Student: How does a nanobody grip a site where an acidic stretch lies beside a greasy, proline-rich loop? The target is an oxidoreductase from Magnetospirillum gryphiswaldense.

Target: MSRVRLFMAASVDGYIATADGCLDWLEPYDGSDFGYDRLMAEVEVVVVGRTTFDLIAGFPAWPYPGKRVVVLTHRPLLSPPAGVECHAGDVAALTERLRRQCSADIFIDGGAQTVRAFLDADLIDHLDLFTIPILLGQGIPRFLPSRRRTSLRLADSETMAQGVVRSTYLRP

Starting binder: EVKLVESGGGLVQPGGSLRLSCAASGSTSGIYAMGWYRQTPGKQRDLVADIFTNGITNYGDSVKGRFTISRDNTKNTVYLQMNSLKPEDTAVYYCYGEKRSYRAYWGQGTQVTVSS

Structure prediction before any mutation:
Amino acid sequence: MSRVRLFMAASVDGYIATADGCLDWLEPYDGSDFGYDRLMAEVEVVVVGRTTFDLIAGFPAWPYPGKRVVVLTHRPLLSPPAGVECHAGDVAALTERLRRQCSADIFIDGGAQTVRAFLDADLIDHLDLFTIPILLGQGIPRFLPSRRRTSLRLADSETMAQGVVRSTYLRP
Amino acid sequence: EVKLVESGGGLVQPGGSLRLSCAASGSTSGIYAMGWYRQTPGKQRDLVADIFTNGITNYGDSVKGRFTISRDNTKNTVYLQMNSLKPEDTAVYYCYGEKRSYRAYWGQGTQVTVSS
Repeated sequence: MSRVRLFMAASVDGYIATADGCLDWLEPYDGSDFGYDRLMAEVEVVVVGRTTFDLIAGFPAWPYPGKRVVVLTHRPLLSPPAGVECHAGDVAALTERLRRQCSADIFIDGGAQTVRAFLDADLIDHLDLFTIPILLGQGIPRFLPSRRRTSLRLADSETMAQGVVRSTYLRP
Repeated sequence: EVKLVESGGGLVQPGGSLRLSCAASGSTSGIYAMGWYRQTPGKQRDLVADIFTNGITNYGDSVKGRFTISRDNTKNTVYLQMNSLKPEDTAVYYCYGEKRSYRAYWGQGTQVTVSS
């Protein structure tokens, strides 16, 4: 069965970006892709929110070559790239549909509201979390306030270069 | 910080060939895509070609079948082989590189001129 996956880096104090959305604090840690190529080899579908889609559509390289992409939005996309579709319904209905259609994994690539929607619906199966050895002090939280407390089971952890720690969490 | 340096541009006759190179230096870890855009005066930059670390390539419609992008992973360098060049290919060619942390880097550009 297709897994619904997160793959996220954050500071020790739990932020994924500065308050203004800047990621400059990650530049010293660009030494590896954190296993992103391996993630994408296991992924068939990427789910993103509309704000994230609009951001990445403005970048020179499309970040999901060869992947099916679902954009969570109530507004139609103008001339979407091949392989891009919209979904306006709830994320549980989307996940059920994708699991019927796909044999490989489903990657939730943000933004924060999209991640919260999947967490609130208890749909996340696999979390790869990378802790960057910095305290940002403030910023955009990795996880927005959620309607539920979710238990996880640590499956693996790894100390990586430059003091980065990867932790893989699964369903209990 | 990433620095991108293009080379290989120049003047060529219609039907001719050129090979562009783009070398990345500095903090190049995390670059997952490199490629080329081109720009004629007064117009927006158009995608020419790009290549990803997983080997996937993309081409603009007007160059498909004539241009080939490749990457030398040992040198952090991408190449654009441009064959069957036409006057319409005349432009400044910009190398770019992109990291997954939503950072894109651009070279200064190299001029390609196709004229008799």

Tutor: It must cover nonpolar surface without stranding charges or backbone groups away from water. All structures and binding effects here are computed, not measured. Numbering runs sequentially along each chain, without an antibody scheme, and the template is the best design so far.

Student: Binder Y32 in CDR1 rests on target P63, and F52 in CDR2 on target A61, W62 and P65. Is Y32V+F52I predicted to bind more poorly, as my colleague thinks?

Tutor: Yes, far more poorly, with no reliable placement. The prolines may need broad aromatic faces, though neither edit is tested alone.

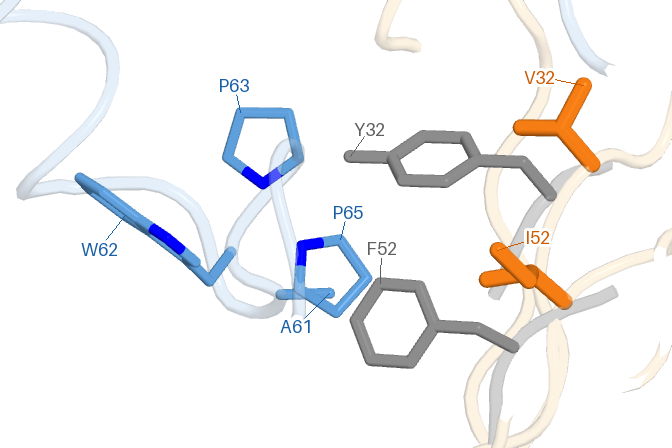
Y32V+F52I near target A61, W62, P63 and P65, with old side chains gray, new ones orange and target residues blue. Each close-up shows one of several predicted models, with close polar atoms joined by dashes; some don't hold up in repeat predictions, and the text doesn't count them.

Student: In CDR3, R103 forms salt bridges with target E27 and D30. Does R103A weaken or strengthen binding?

Tutor: It greatly weakens predicted binding, and the pose becomes uncertain. The acidic stretch probably misses its positive partner.

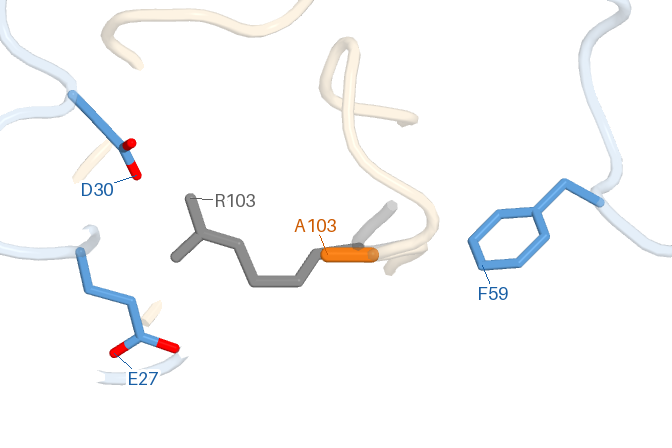
R103A, overlaid on the template's pose, near target E27 and D30.

Student: In CDR1, S29 lies against target G31. Does S29A push affinity up or down?

Tutor: Up, in the prediction, so this candidate becomes the template. A29 only grazes target D30 and G31, and binder R103 loses its bridge to E27, so the contacts don't explain the gain.

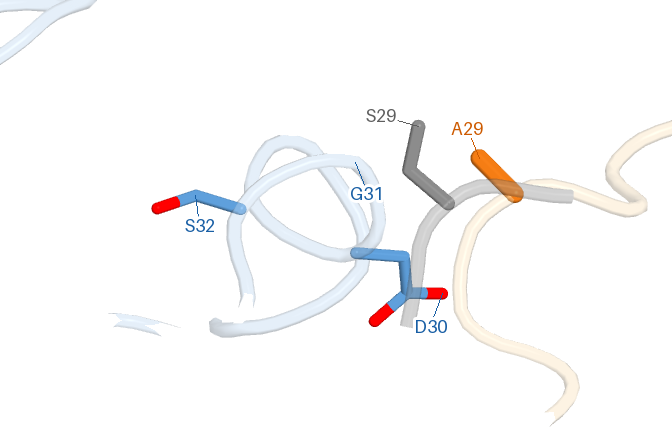
S29A beside target D30, G31 and S32.

Student: Binder Y32 meets target P63, while in CDR3, R100 meets target Y36 and A104 meets F59 and P60. Would binding suffer with Y32V+R100S+A104I?

Tutor: Yes, predicted binding suffers badly, and no dependable pose emerges. Both candidates containing Y32V fare poorly, but shortening R100 or crowding position 104 could also be responsible.

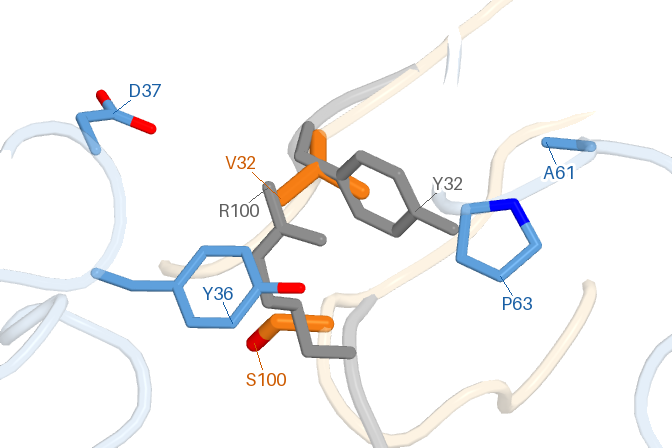
Y32V+R100S, overlaid on the template's pose, near target Y36, D37 and P63.

Student: Binder A29 grazes target D30 and G31, and R100 leans on target Y36. My colleague expects A29S+R100Y to bind more poorly. Is that so?

Tutor: Yes, it is predicted to be far weaker, without a settled pose. Restoring serine undoes the earlier gain, and the larger drop suggests that tyrosine also substitutes poorly for a flexible cation.

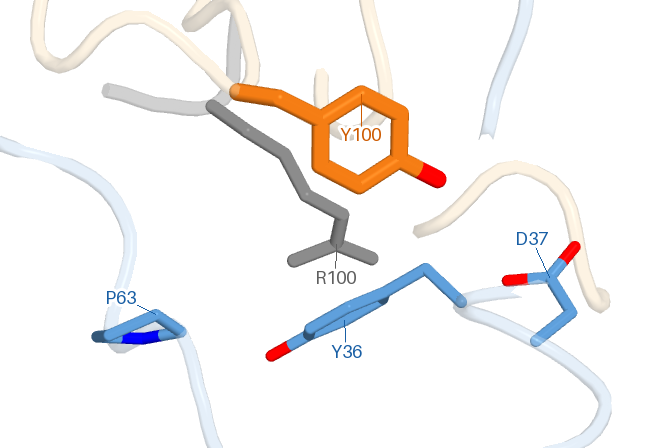
R100Y, overlaid on the template's pose, near target Y36 and D37.

Student: In this template, T53 of CDR2 has no consistent target contact. Does T53K weaken or strengthen binding?

Tutor: Neither; modelled binding is about level, and the template stays. K53 forms a salt bridge with target D37, perhaps only repaying the cost of shedding water and immobilizing lysine.

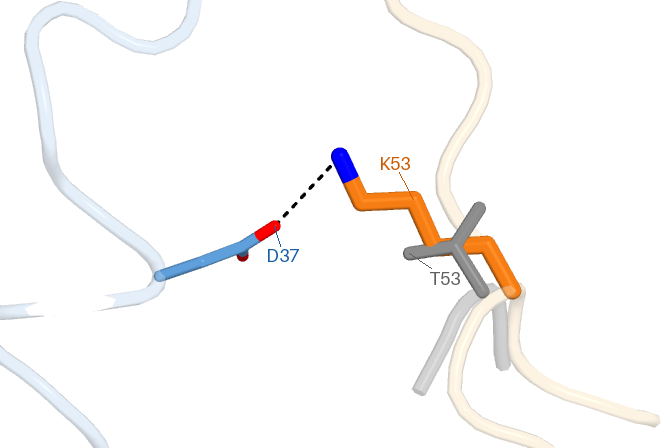
T53K beside target D37.

Student: In CDR3, Y96 covers target P60 and A61, and Y102 covers L55 and F59. Which way does Y96W+Y102W push affinity?

Tutor: Sharply down in the prediction, with no trustworthy pose. Tryptophan may be too bulky at one or both positions.

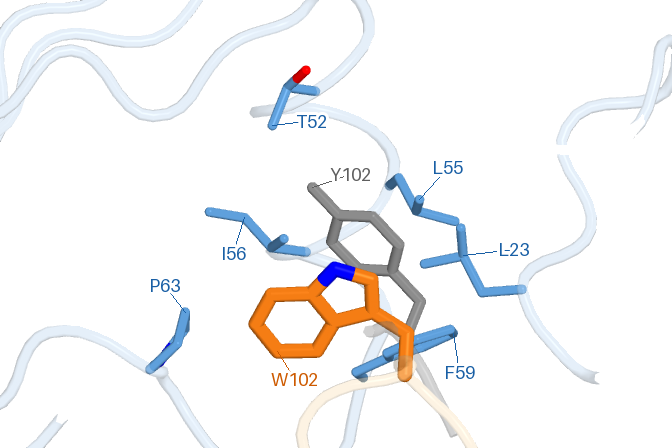
Y102W among target L23, L55, I56 and F59.

Student: Binder R103 still pairs with target D30. If R103N were made, would binding suffer?

Tutor: Yes, computed binding falls steeply, and the placement is unreliable. Neutral, polar asparagine fails as alanine does, suggesting that this template needs arginine's charge or reach.

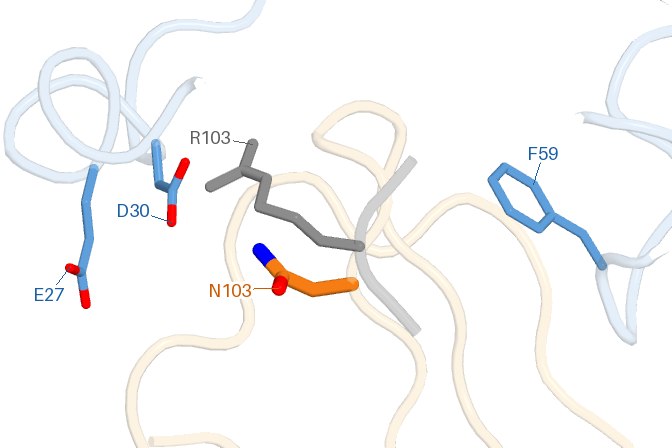
R103N near target E27, D30 and F59.

Student: Binder F52 touches target W62 and P65. E98 in CDR3 touches target F59 and A61, hydrogen-bonding to the latter's backbone. Does F52Y+E98M bind more poorly, as my colleague suspects?

Tutor: No, it is predicted to bind more strongly and becomes the template. Y52 keeps the packing and adds a hydrogen bond to target W62's backbone, while M98 lies across F59, P60 and A61. Binder Y32 now bonds to target A61's backbone, R103 switches from target D30 to E27, and G30 loses its backbone bond to D30. Methionine plausibly suits this greasy patch better than a carboxylate, but either edit could carry the gain.

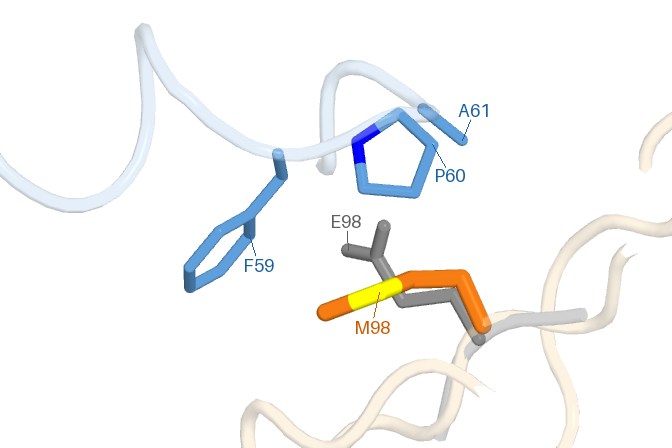
E98M against target F59, P60 and A61.

Student: In CDR1, G30 brushes target D30 and M34 has no regular contact. In CDR3, S101 hydrogen-bonds to target E27. Does G30L+M34R+S101T weaken or strengthen binding?

Tutor: It strengthens predicted binding, and all three edits enter the template. L30 reaches target F34, T101 keeps the E27 bond while touching L26, and R34 finds no steady partner. Elsewhere, binder T53 bonds to target D37, and R103 loses its E27 bridge. Added nonpolar contact may help, though no edit is isolated.

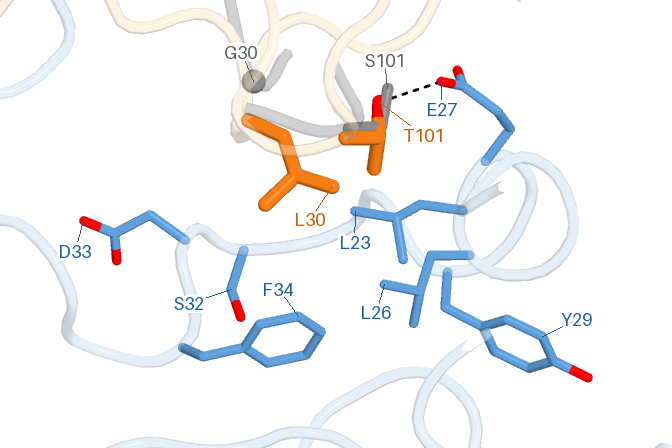
G30L+S101T near target L26, E27 and F34.

Student: Binder A29 sits on target S32, L30 on F34, and Y102 on L23, L55 and F59. Does A29S+L30G+Y102G move affinity up or down?

Tutor: Down, as modelled. S29 hydrogen-bonds to target D30's backbone, but G30 loses contact and G102 scarcely reaches F59. One new bond probably cannot replace two large side chains.

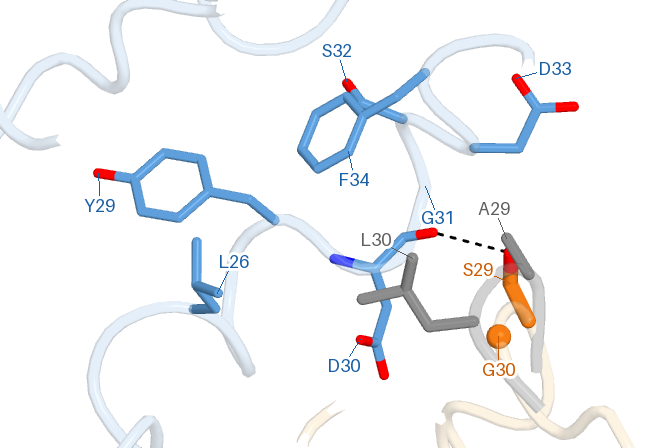
A29S+L30G near target D30, S32 and F34.

Student: S27 in CDR1 hydrogen-bonds to target D30, A29 touches S32, and K99 in CDR3 pairs with target E27. Would binding suffer with S27F+A29T+K99T?

Tutor: Yes, it is expected to suffer. F27 and T99 make no lasting contact, T29 shifts to target E27, and binder L30 leaves F34. Removing partners of the target's acids is a plausible cause.

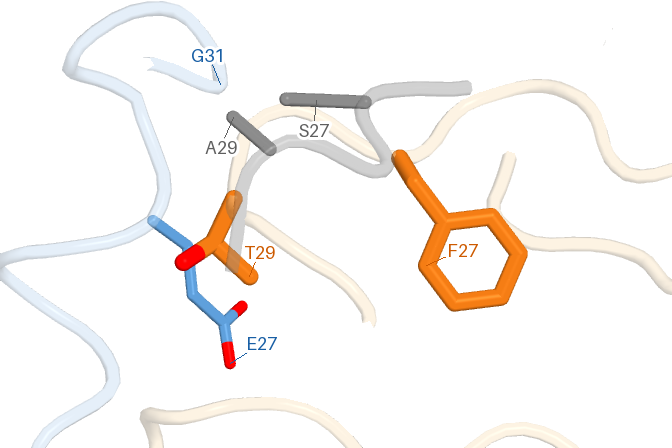
S27F+A29T near target E27 and G31, with the template overlaid on the candidate's pose.

Student: Binder Y52 engages target W62 and P65, while A33 in CDR1 skims A61 and N54 in CDR2 skims P65. Is my colleague right to expect poorer binding from A33T+Y52W+N54W?

Tutor: Yes, far poorer in the prediction, with no convincing pose. Added bulk may crowd the proline loop, and W52 lacks the hydroxyl that tyrosine offers the backbone.

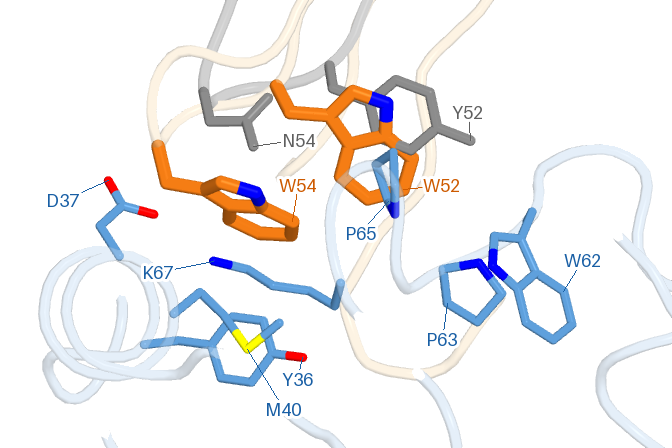
Y52W+N54W near target W62, P63 and P65.

Student: Binder M98 covers target F59, P60 and A61, Y102 covers L23, L55 and F59, and R103 now just brushes E27. Does M98Y+Y102G+R103I weaken or strengthen binding?

Tutor: It weakens computed binding greatly. Y98 keeps methionine's partners and I103 touches target E27, but G102 hardly meets F59, and binder Y37 and Y96 stop packing against P60. Losing the Y102 ring may matter, though the edits cannot be separated.

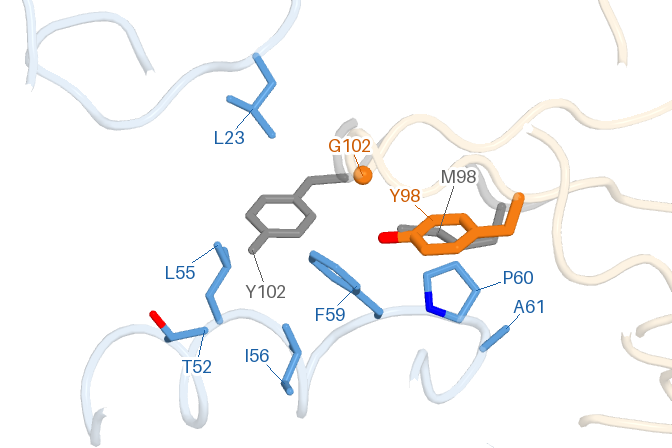
M98Y+Y102G near target L23, L55, F59 and P60.

Student: Binder A29 rests on target S32. In your opinion, does A29I push affinity up or down?

Tutor: Neither direction, it seems from the prediction, so the template stays. I29 touches target S32 and D33, but binder L30 loses F34 and T53 loses its bond to D37, perhaps an even trade.

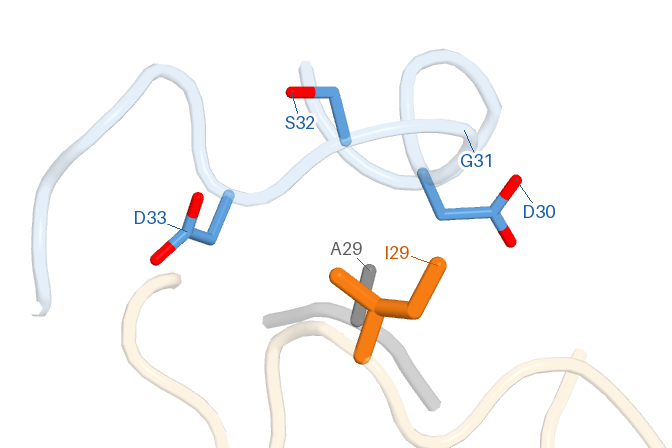
A29I beside target S32 and D33.

Student: Which design comes out best overall?

Tutor: The one carrying S29A+G30L+M34R+F52Y+E98M+S101T, predicted to bind far better than the start, with a confidently modelled interface.

Final binder: EVKLVESGGGLVQPGGSLRLSCAASGSTALIYARGWYRQTPGKQRDLVADIYTNGITNYGDSVKGRFTISRDNTKNTVYLQMNSLKPEDTAVYYCYGMKRTYRAYWGQGTQVTVSS

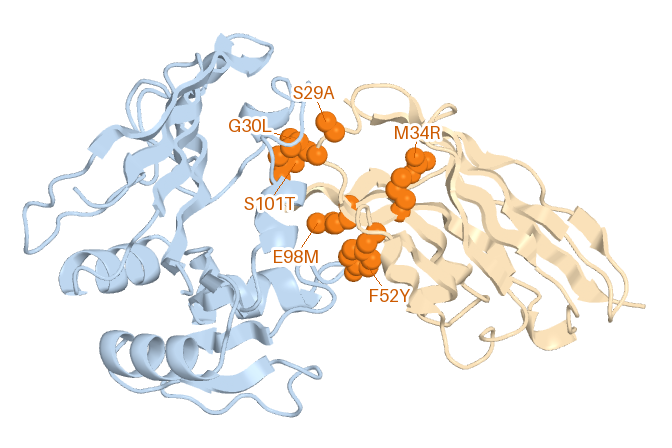
The final complex, with the target pale blue, the binder pale orange and side chains that differ from the start as orange spheres.

Student: So what does this target want from a binder?

Tutor: The predictions favor close nonpolar cover of the target loop from F59 to P65, supplied by binder Y32, Y52, Y96 and M98, with framework Y37 and W106. Tyrosine suits positions 32, 37 and 52 because it can both pack and hydrogen-bond to the backbone. Binder Y102 covers the patch around target L23 and L55.

For the target's acids, they favor hydrogen-bond donors and cations: binder S27 for D30, K99 and T101 for E27, and T53 and R100 for D37. They also favor keeping R103, although its salt bridges are gone in the final design, and alanine or isoleucine at binder position 29.

They disfavor combinations that strip the rings from binder Y32 or Y102, enlarge interface tyrosines to tryptophan, or remove partners of the acids. An extra salt bridge alone need not improve predicted binding.